# Nanobody replacements against a phosphoribosyltransferase domain protein

The target is a phosphoribosyltransferase domain-containing protein from Candidatus Colwellbacteria.

Target sequence: MCDRCFQAIPVHSTFFCSVCKARLPDNTKICHREAQFFLGAVSDYSSKELRDLIHSFKYSFSTEALHPLITLTETYVRHLDFDFTDFIVIPIPLHKTRERSRGFNQSAILGKSLARILNIPFFQDGLQRVANTDPQVRMRDRAAREENVSEAFTVRASLDRFQNKNIILVDDVFTSGATLREAVRVLKSCGAKKVVAFVIAKA

Starting nanobody, numbered sequentially along the chain: EVQLVESGGGVVQPGGSLRLSCVASRITYGLLFMAWYRQTPGNQRDWLATITISGWARYADSVKGRFTVSRDNAKNTVYLQMNSLRPEDTALYYCRDDWEEYWGQGTLVTVSS

This is the structural model for those sequences.
């Protein structure tokens, strides 16, 4: 990526509300009581340069894409000026079939990078995707299945690993937020305290 | 796999300074996250500082203001400048590539009168 293209990528300086996506100028307060997490987003998905960088990263694990992403993440963390000392980092898991075909989990690479930037623990296998494979149960409970994601995750480690822990949950892009909301619900049900969802881009 | 060689250790009086070097070879990712640790006999290795590929540095409270980490990417080298050294800084000092999770062999620093 050329220097001019890289400099054109805007970097945010606040958390965002997970409900309305509004900027949170005081990073310690929520704007909606139903918000279950703060949203950290390095930049906007509307940036073509950022989309190109994310696409390049997804289809090749190379330093050409990873170095700029680390630099953007560092810039955002510096702008936030938020104390993550007591946090742990957990990536959104890929489905095992997709991980085999790509050879890596993008969220795990980004999460490892963030954990190294912040000097806090990283737990690659903190969550696993669990597909509901009983179609009869799923089909008879339409309200419980309106969002297939709602039953997609099981905590892999013992339940006490997340008890009273602050968690950074990492993904590459925040769009509707459905996947992140379900993962947060599972983590909270396992005793997690504060949750920050951390993404490279929000739509 | 990355290879790391530390150098610059030695004996110095309290209040003195040393500059450690860590030269890397067989680099795959360009030394994304490099760190310095130290170890006294019978204890775990203590984290001192990390420097990222972009040059952003973080420090443990025990060394903040006295130690400075830096890097020269053209030479694949990371440095630890240690000032105002104290006897409790006596340790074996290690460079680590935190991405590859590979340790150097260490260089000994002794601070004594």
């Amino acid at each position: 990526m050329c220097d001019r293209c890289f400099q054109a990528i805007p970097v945010h300086s606040t958390f965002f509300c997970s409900v309305c996506k509004a900027r949170l100028p005081d990073n310690t307060k929520i704007c909606h009581r139903e918000a279950q997490f703060f949203l950290g987003a390095v930049s906007d998905y509307s940036s073509k340069e950022l989309r190109d960088l994310i696409h390049s990263f997804k289809y090749s694990f190379s330093t050409e894409a990873l170095h700029p992403l680390i630099t953007l993440t560092e810039t955002y963390v510096r702008h936030l000026d938020f104390d993550f000392t007591d946090f742990i980092v957990i990536p959104i898991p890929l489905h095992k079939t997709r991980e085999r075909s790509r050879g890596f989990n993008q969220s795990a690479i980004l999460g490892k990078s963030l954990a190294r930037i912040l000097n806090i623990p990283f737990f690659q296998d903190g969550l696993q995707r669990v597909a509901n494979t009983d179609p009869q149960v799923r089909m008879r409970d339409r309200a419980a299945r309106e969002e297939n994601v709602s039953e997609a995750f099981t905590v892999r480690a013992s339940l006490d690993r997340f008890q009273n822990k602050n968690i950074i949950l990492v993904d590459d892009v925040f769009t509707s937020g459905a996947t992140l909301r379900e993962a947060v619900r599972v983590l909270k049900s396992c005793g997690a305290k504060k949750v920050v969802a951390f993404v490279i881009a929000k739509a | 796999e990355v290879q790391l060689v530390e150098s610059g250790g030695g004996v110095v009086q309290p209040g003195g300074s040393l500059r450690l070097s860590c030269v890397a070879s067989r680099i795959t990712y360009g030394l994304l996250f490099m760190a310095w640790y130290r170890q006294t006999p019978g204890n775990q290795r203590d984290w001192l500082a990390t420097i990222t590929i972009s040059g952003w540095a973080r420090y443990a409270d025990s060394v903040k203001g006295r130690f400075t980490v830096s890097r020269d990417n053209a030479k694949n080298t990371v440095y630890l400048q240690m000032n105002s050294l104290r006897p409790e800084d006596t340790a074996l000092y290690y460079c680590r590539d935190d991405w590859e999770e590979y340790w150097g062999q260490g260089t000994l620093v002794t601070v004594s009168s």

All structures and binding effects here are computed predictions, not laboratory measurements.

## 1. Y29F

Problem: Does Y29 in the binder's CDR1 need its hydroxyl?

Solution: Y29F is predicted to be harmless, with no clear gain. The ring still rests on target T63 and the backbone still hydrogen-bonds to target H67, though contact with target F61 disappears. The starting design remains the parent sequence.

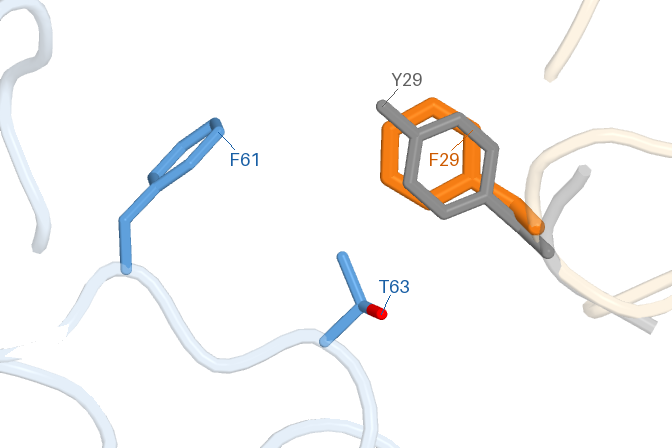
Y29F beside target F61 and T63, with the old side chain gray, the new one orange and target residues blue. These views use one predicted model apiece and draw its polar contacts as dashes; the text counts only contacts that most of the models share.

## 2. L32D, F33Y and R58Y

Problem: What follows from L32D and F33Y in CDR1, with R58Y in CDR2?

Solution: The mutant is predicted to bind far more weakly, with no reliable placement, and is dropped. Binder L32 ordinarily lies against target L66, H67 and I70, and binder F33 against I70, S113, R116 and I117. Burying a charge or hydroxyl there may be costly, but no replacement can be singled out.

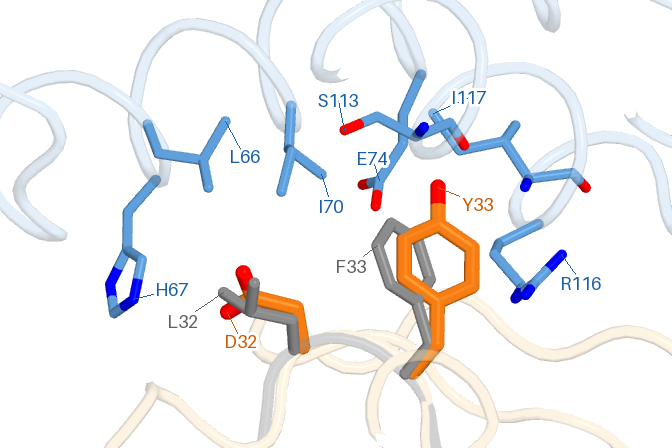
F33Y and L32D laid onto the earlier pose, near target L66, H67, I70 and I117.

## 3. I53F, S54L and R58K

Problem: How does CDR2 respond to I53F, S54L and R58K?

Solution: Together they are predicted to be very harmful and are not kept. In the parent sequence, I53 touches target H67, S54 hydrogen-bonds to target E74, and R58 grazes target I117, L118 and N119. The mutant cannot be docked with confidence, leaving the cause open.

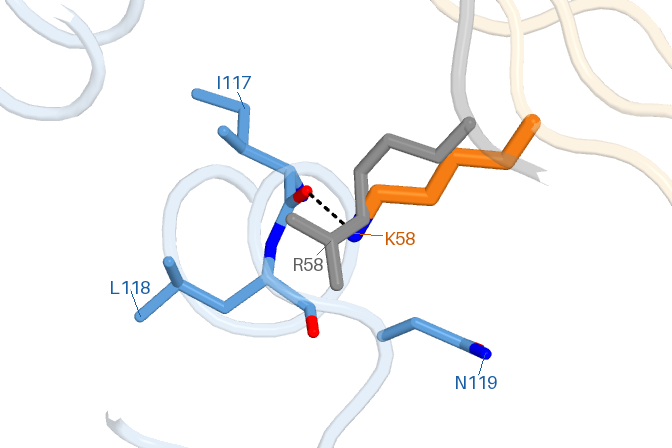
R58K with target I117, L118 and N119.

## 4. L32T, F33W and S54G

Problem: What happens with L32T, F33W and S54G in the binder?

Solution: Much weaker binding is predicted, with no dependable pose, so the parent sequence stays. Threonine offers less nonpolar surface, tryptophan may crowd target I70 and I117, and glycine lacks the hydroxyl serine offers target E74. Any of these could contribute.

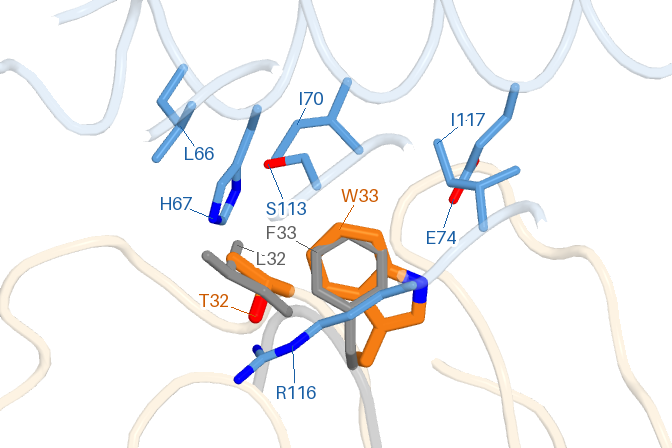
F33W and L32T near target L66, H67, I70 and I117.

## 5. F33L

Problem: Can leucine stand in for binder F33?

Solution: F33L is predicted to be very harmful and is discarded. The complex becomes uncertain even though leucine is also hydrophobic. The broad phenyl ring probably spans the helical surface from target I70 to I117 better than a smaller, branched side chain.

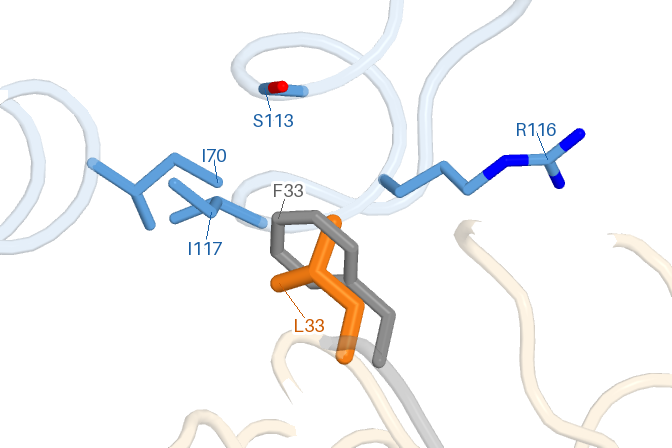
F33L with target I70, S113, R116 and I117.

## 6. R58Y

Problem: What does R58Y do alone in CDR2?

Solution: This mutant is predicted to bind far more weakly and is set aside, having no credible pose. Binder R58 only brushes target I117, L118 and N119, so its contacts do not explain a loss this large.

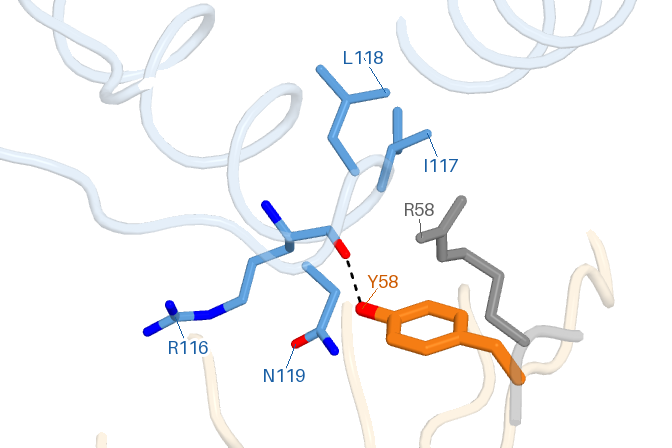
R58Y with target R116, I117, L118 and N119.

## 7. F33Y

Problem: What is the effect of adding a hydroxyl to binder F33?

Solution: F33Y is predicted to be strongly harmful and is not retained. No convincing complex forms. Together with F33L, this suggests that the site around target I70 and I117 suits a flat, nonpolar ring of closely matched size.

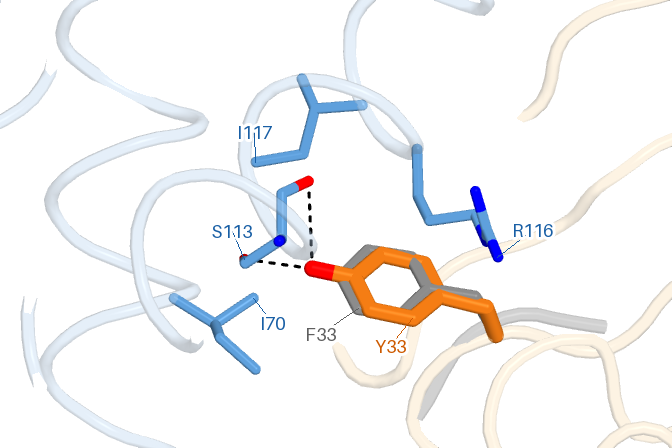
F33Y with target I70, S113, R116 and I117.

## 8. Y29F and L32R

Problem: How do Y29F and L32R combine in CDR1?

Solution: The pair is predicted to bind much more weakly, without a trustworthy pose, and the parent sequence stands. Since Y29F alone is tolerated in this background, L32R is the likely cause. A long, charged side chain probably fits poorly against target L66 and I70.

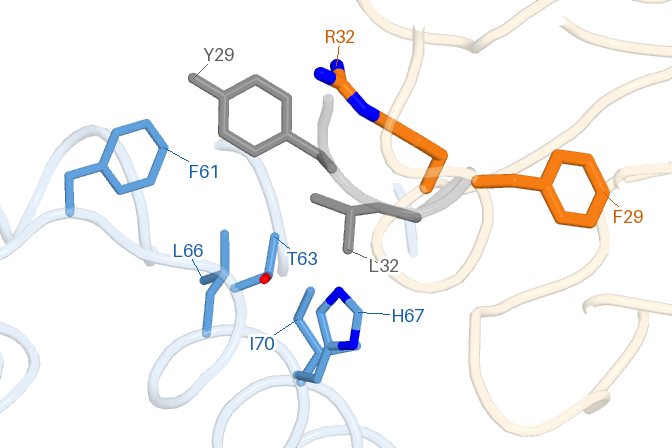
L32R and Y29F laid onto the earlier pose, with target F61, T63, L66, H67 and I70.

## 9. S54R and W56A

Problem: What do S54R and W56A do to CDR2?

Solution: They are predicted to be very harmful and are dropped, as the binder's position becomes uncertain. Arginine could in principle pair with target E74, but alanine removes the large ring covering target E74, V77, R78 and I117. Their separate effects are unknown.

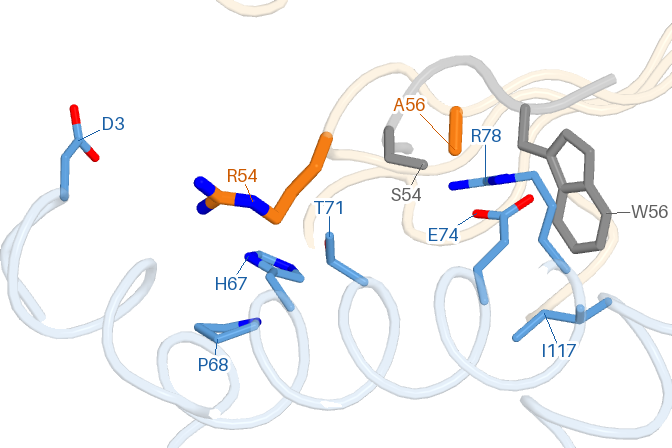
S54R and W56A near target T71, E74, R78 and I117.

## 10. I53F and S54L

Problem: How do binder replacements I53F and S54L fare with R58 unchanged?

Solution: The mutant is predicted to bind far more tightly and becomes the parent sequence. Binder F53 reaches target I70 as well as H67. Binder L54 trades serine's side-chain hydrogen bond for packing against target T71 and E74 and a backbone hydrogen bond to E74. Fuller coverage of this helix plausibly explains the gain, which belongs to the pair.

Nearby, binder Y29 gains target L66 and T52 gains I117, while binder L32 loses L66 and H67 and W56 loses E74. Mutant 3 differs only by R58K, so lysine accounts for that predicted loss.

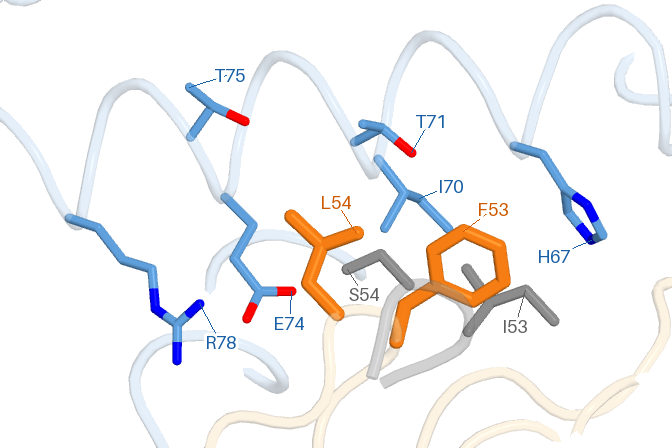
S54L and I53F near target H67, I70, T71 and E74.

## 11. Y29F and R58K

Problem: What do Y29F and R58K do in this parent sequence?

Solution: Far weaker binding is predicted, with no settled pose, and neither is kept. Binder R58 now hydrogen-bonds to the backbone of target I117 and lies against L118 and N119. Lysine may not reproduce arginine's reach and bonding geometry. Mutant 3 shows that R58K suffices for such a loss, leaving Y29F's share unclear.

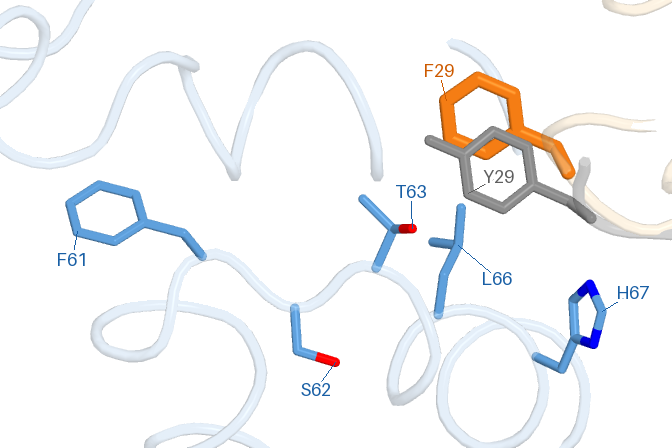
Y29F with target F61, S62, T63, L66 and H67.

## 12. D98N

Problem: What happens when D98N removes a negative charge from CDR3?

Solution: The replacement is predicted to be helpful and joins the parent sequence. Both residues hydrogen-bond to target R116 through the backbone, so the contacts do not explain the gain. The charge appears unnecessary here.

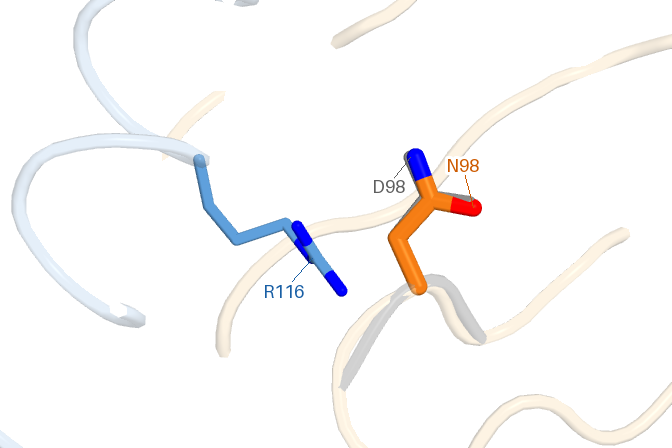
D98N with target R116.

## 13. T28P, T50A and G55S

Problem: How do T28P, T50A and G55S act at the binder's interface edge?

Solution: This mutant is predicted to bind more tightly and becomes the parent sequence. Binder positions 28 and 55 still only skim target T63 and E74, respectively. A50 lacks threonine's faint contact with target N119, and binder R58 leaves target L118. Proline and serine might stiffen the loops, but the contacts offer no explanation and no replacement is isolated.

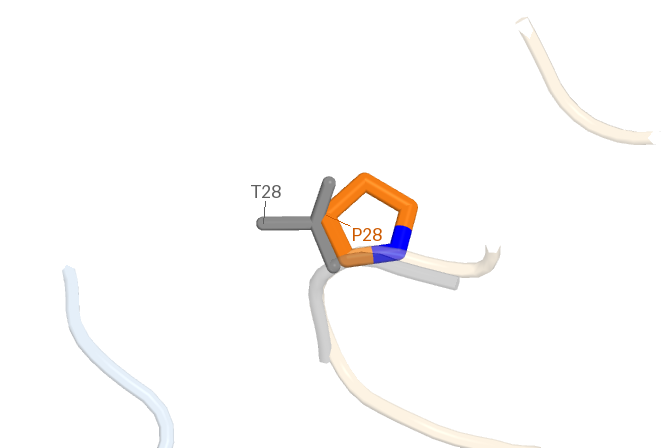
T28P, with no target residue close enough to be drawn.

## 14. L54F

Problem: How does an aromatic ring compare with leucine at binder position 54?

Solution: L54F is predicted to be very harmful, so leucine stays. The ring still meets target T71 and E74, and binder W56 regains E74, but position 54 loses its backbone hydrogen bond to E74. The extra bulk may push the backbone out of bonding position.

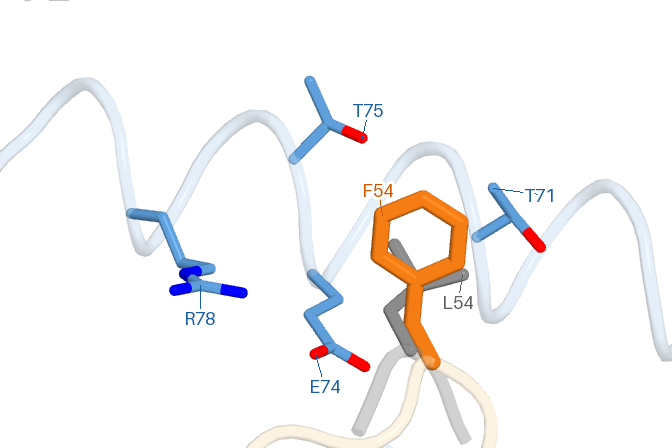
L54F with target T71, E74, T75 and R78.

## 15. Y29F and S55G

Problem: What results from combining Y29F and S55G in the binder?

Solution: The mutant is predicted to bind much more weakly and is not adopted. The pose shifts, and binder F29 keeps target T63 and L66 but loses F61 and the backbone hydrogen bond to H67. G55, like serine, hardly meets target E74. Either replacement could be responsible, since Y29F's earlier tolerance need not carry over.

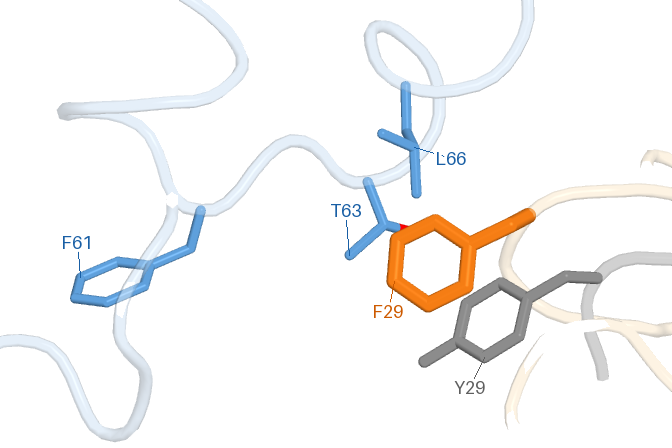
Y29F with target F61, T63 and L66.

## The final design

Mutant 13 is the best overall, carrying T28P, T50A, I53F, S54L, G55S and D98N. It has a confidently modelled interface and is predicted to bind far more tightly than the starting design.

Final sequence: EVQLVESGGGVVQPGGSLRLSCVASRIPYGLLFMAWYRQTPGNQRDWLAAITFLSWARYADSVKGRFTVSRDNAKNTVYLQMNSLRPEDTALYYCRDNWEEYWGQGTLVTVSS

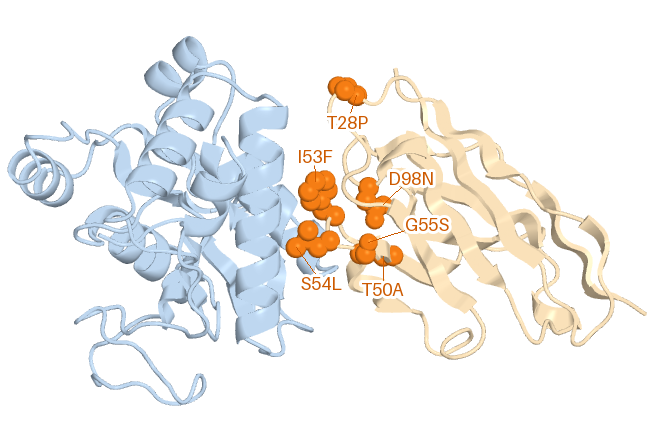
The final complex, with the target pale blue, the binder pale orange and side chains that differ from the start as orange spheres.

## What this target wants

The predictions favor nonpolar coverage of the target's helices: binder F33 against I70 and I117, L32 against I70, and F53 with L54 along H67, I70, T71 and E74. Aromatic binder residues Y29, W56 and W99 extend this coverage, though W99 is never varied.

Polar contacts complete the modelled interface. Binder R58 hydrogen-bonds to the backbone of target I117, T52 bonds to target E74, and the untested E101 forms a salt bridge with target R116. Neutral asparagine is preferred to aspartate at binder position 98.

The predictions disfavor leucine or tyrosine at binder position 33, lysine or tyrosine at 58, phenylalanine at 54, and probably charge at 32. Even chemically similar replacements can carry a large predicted cost.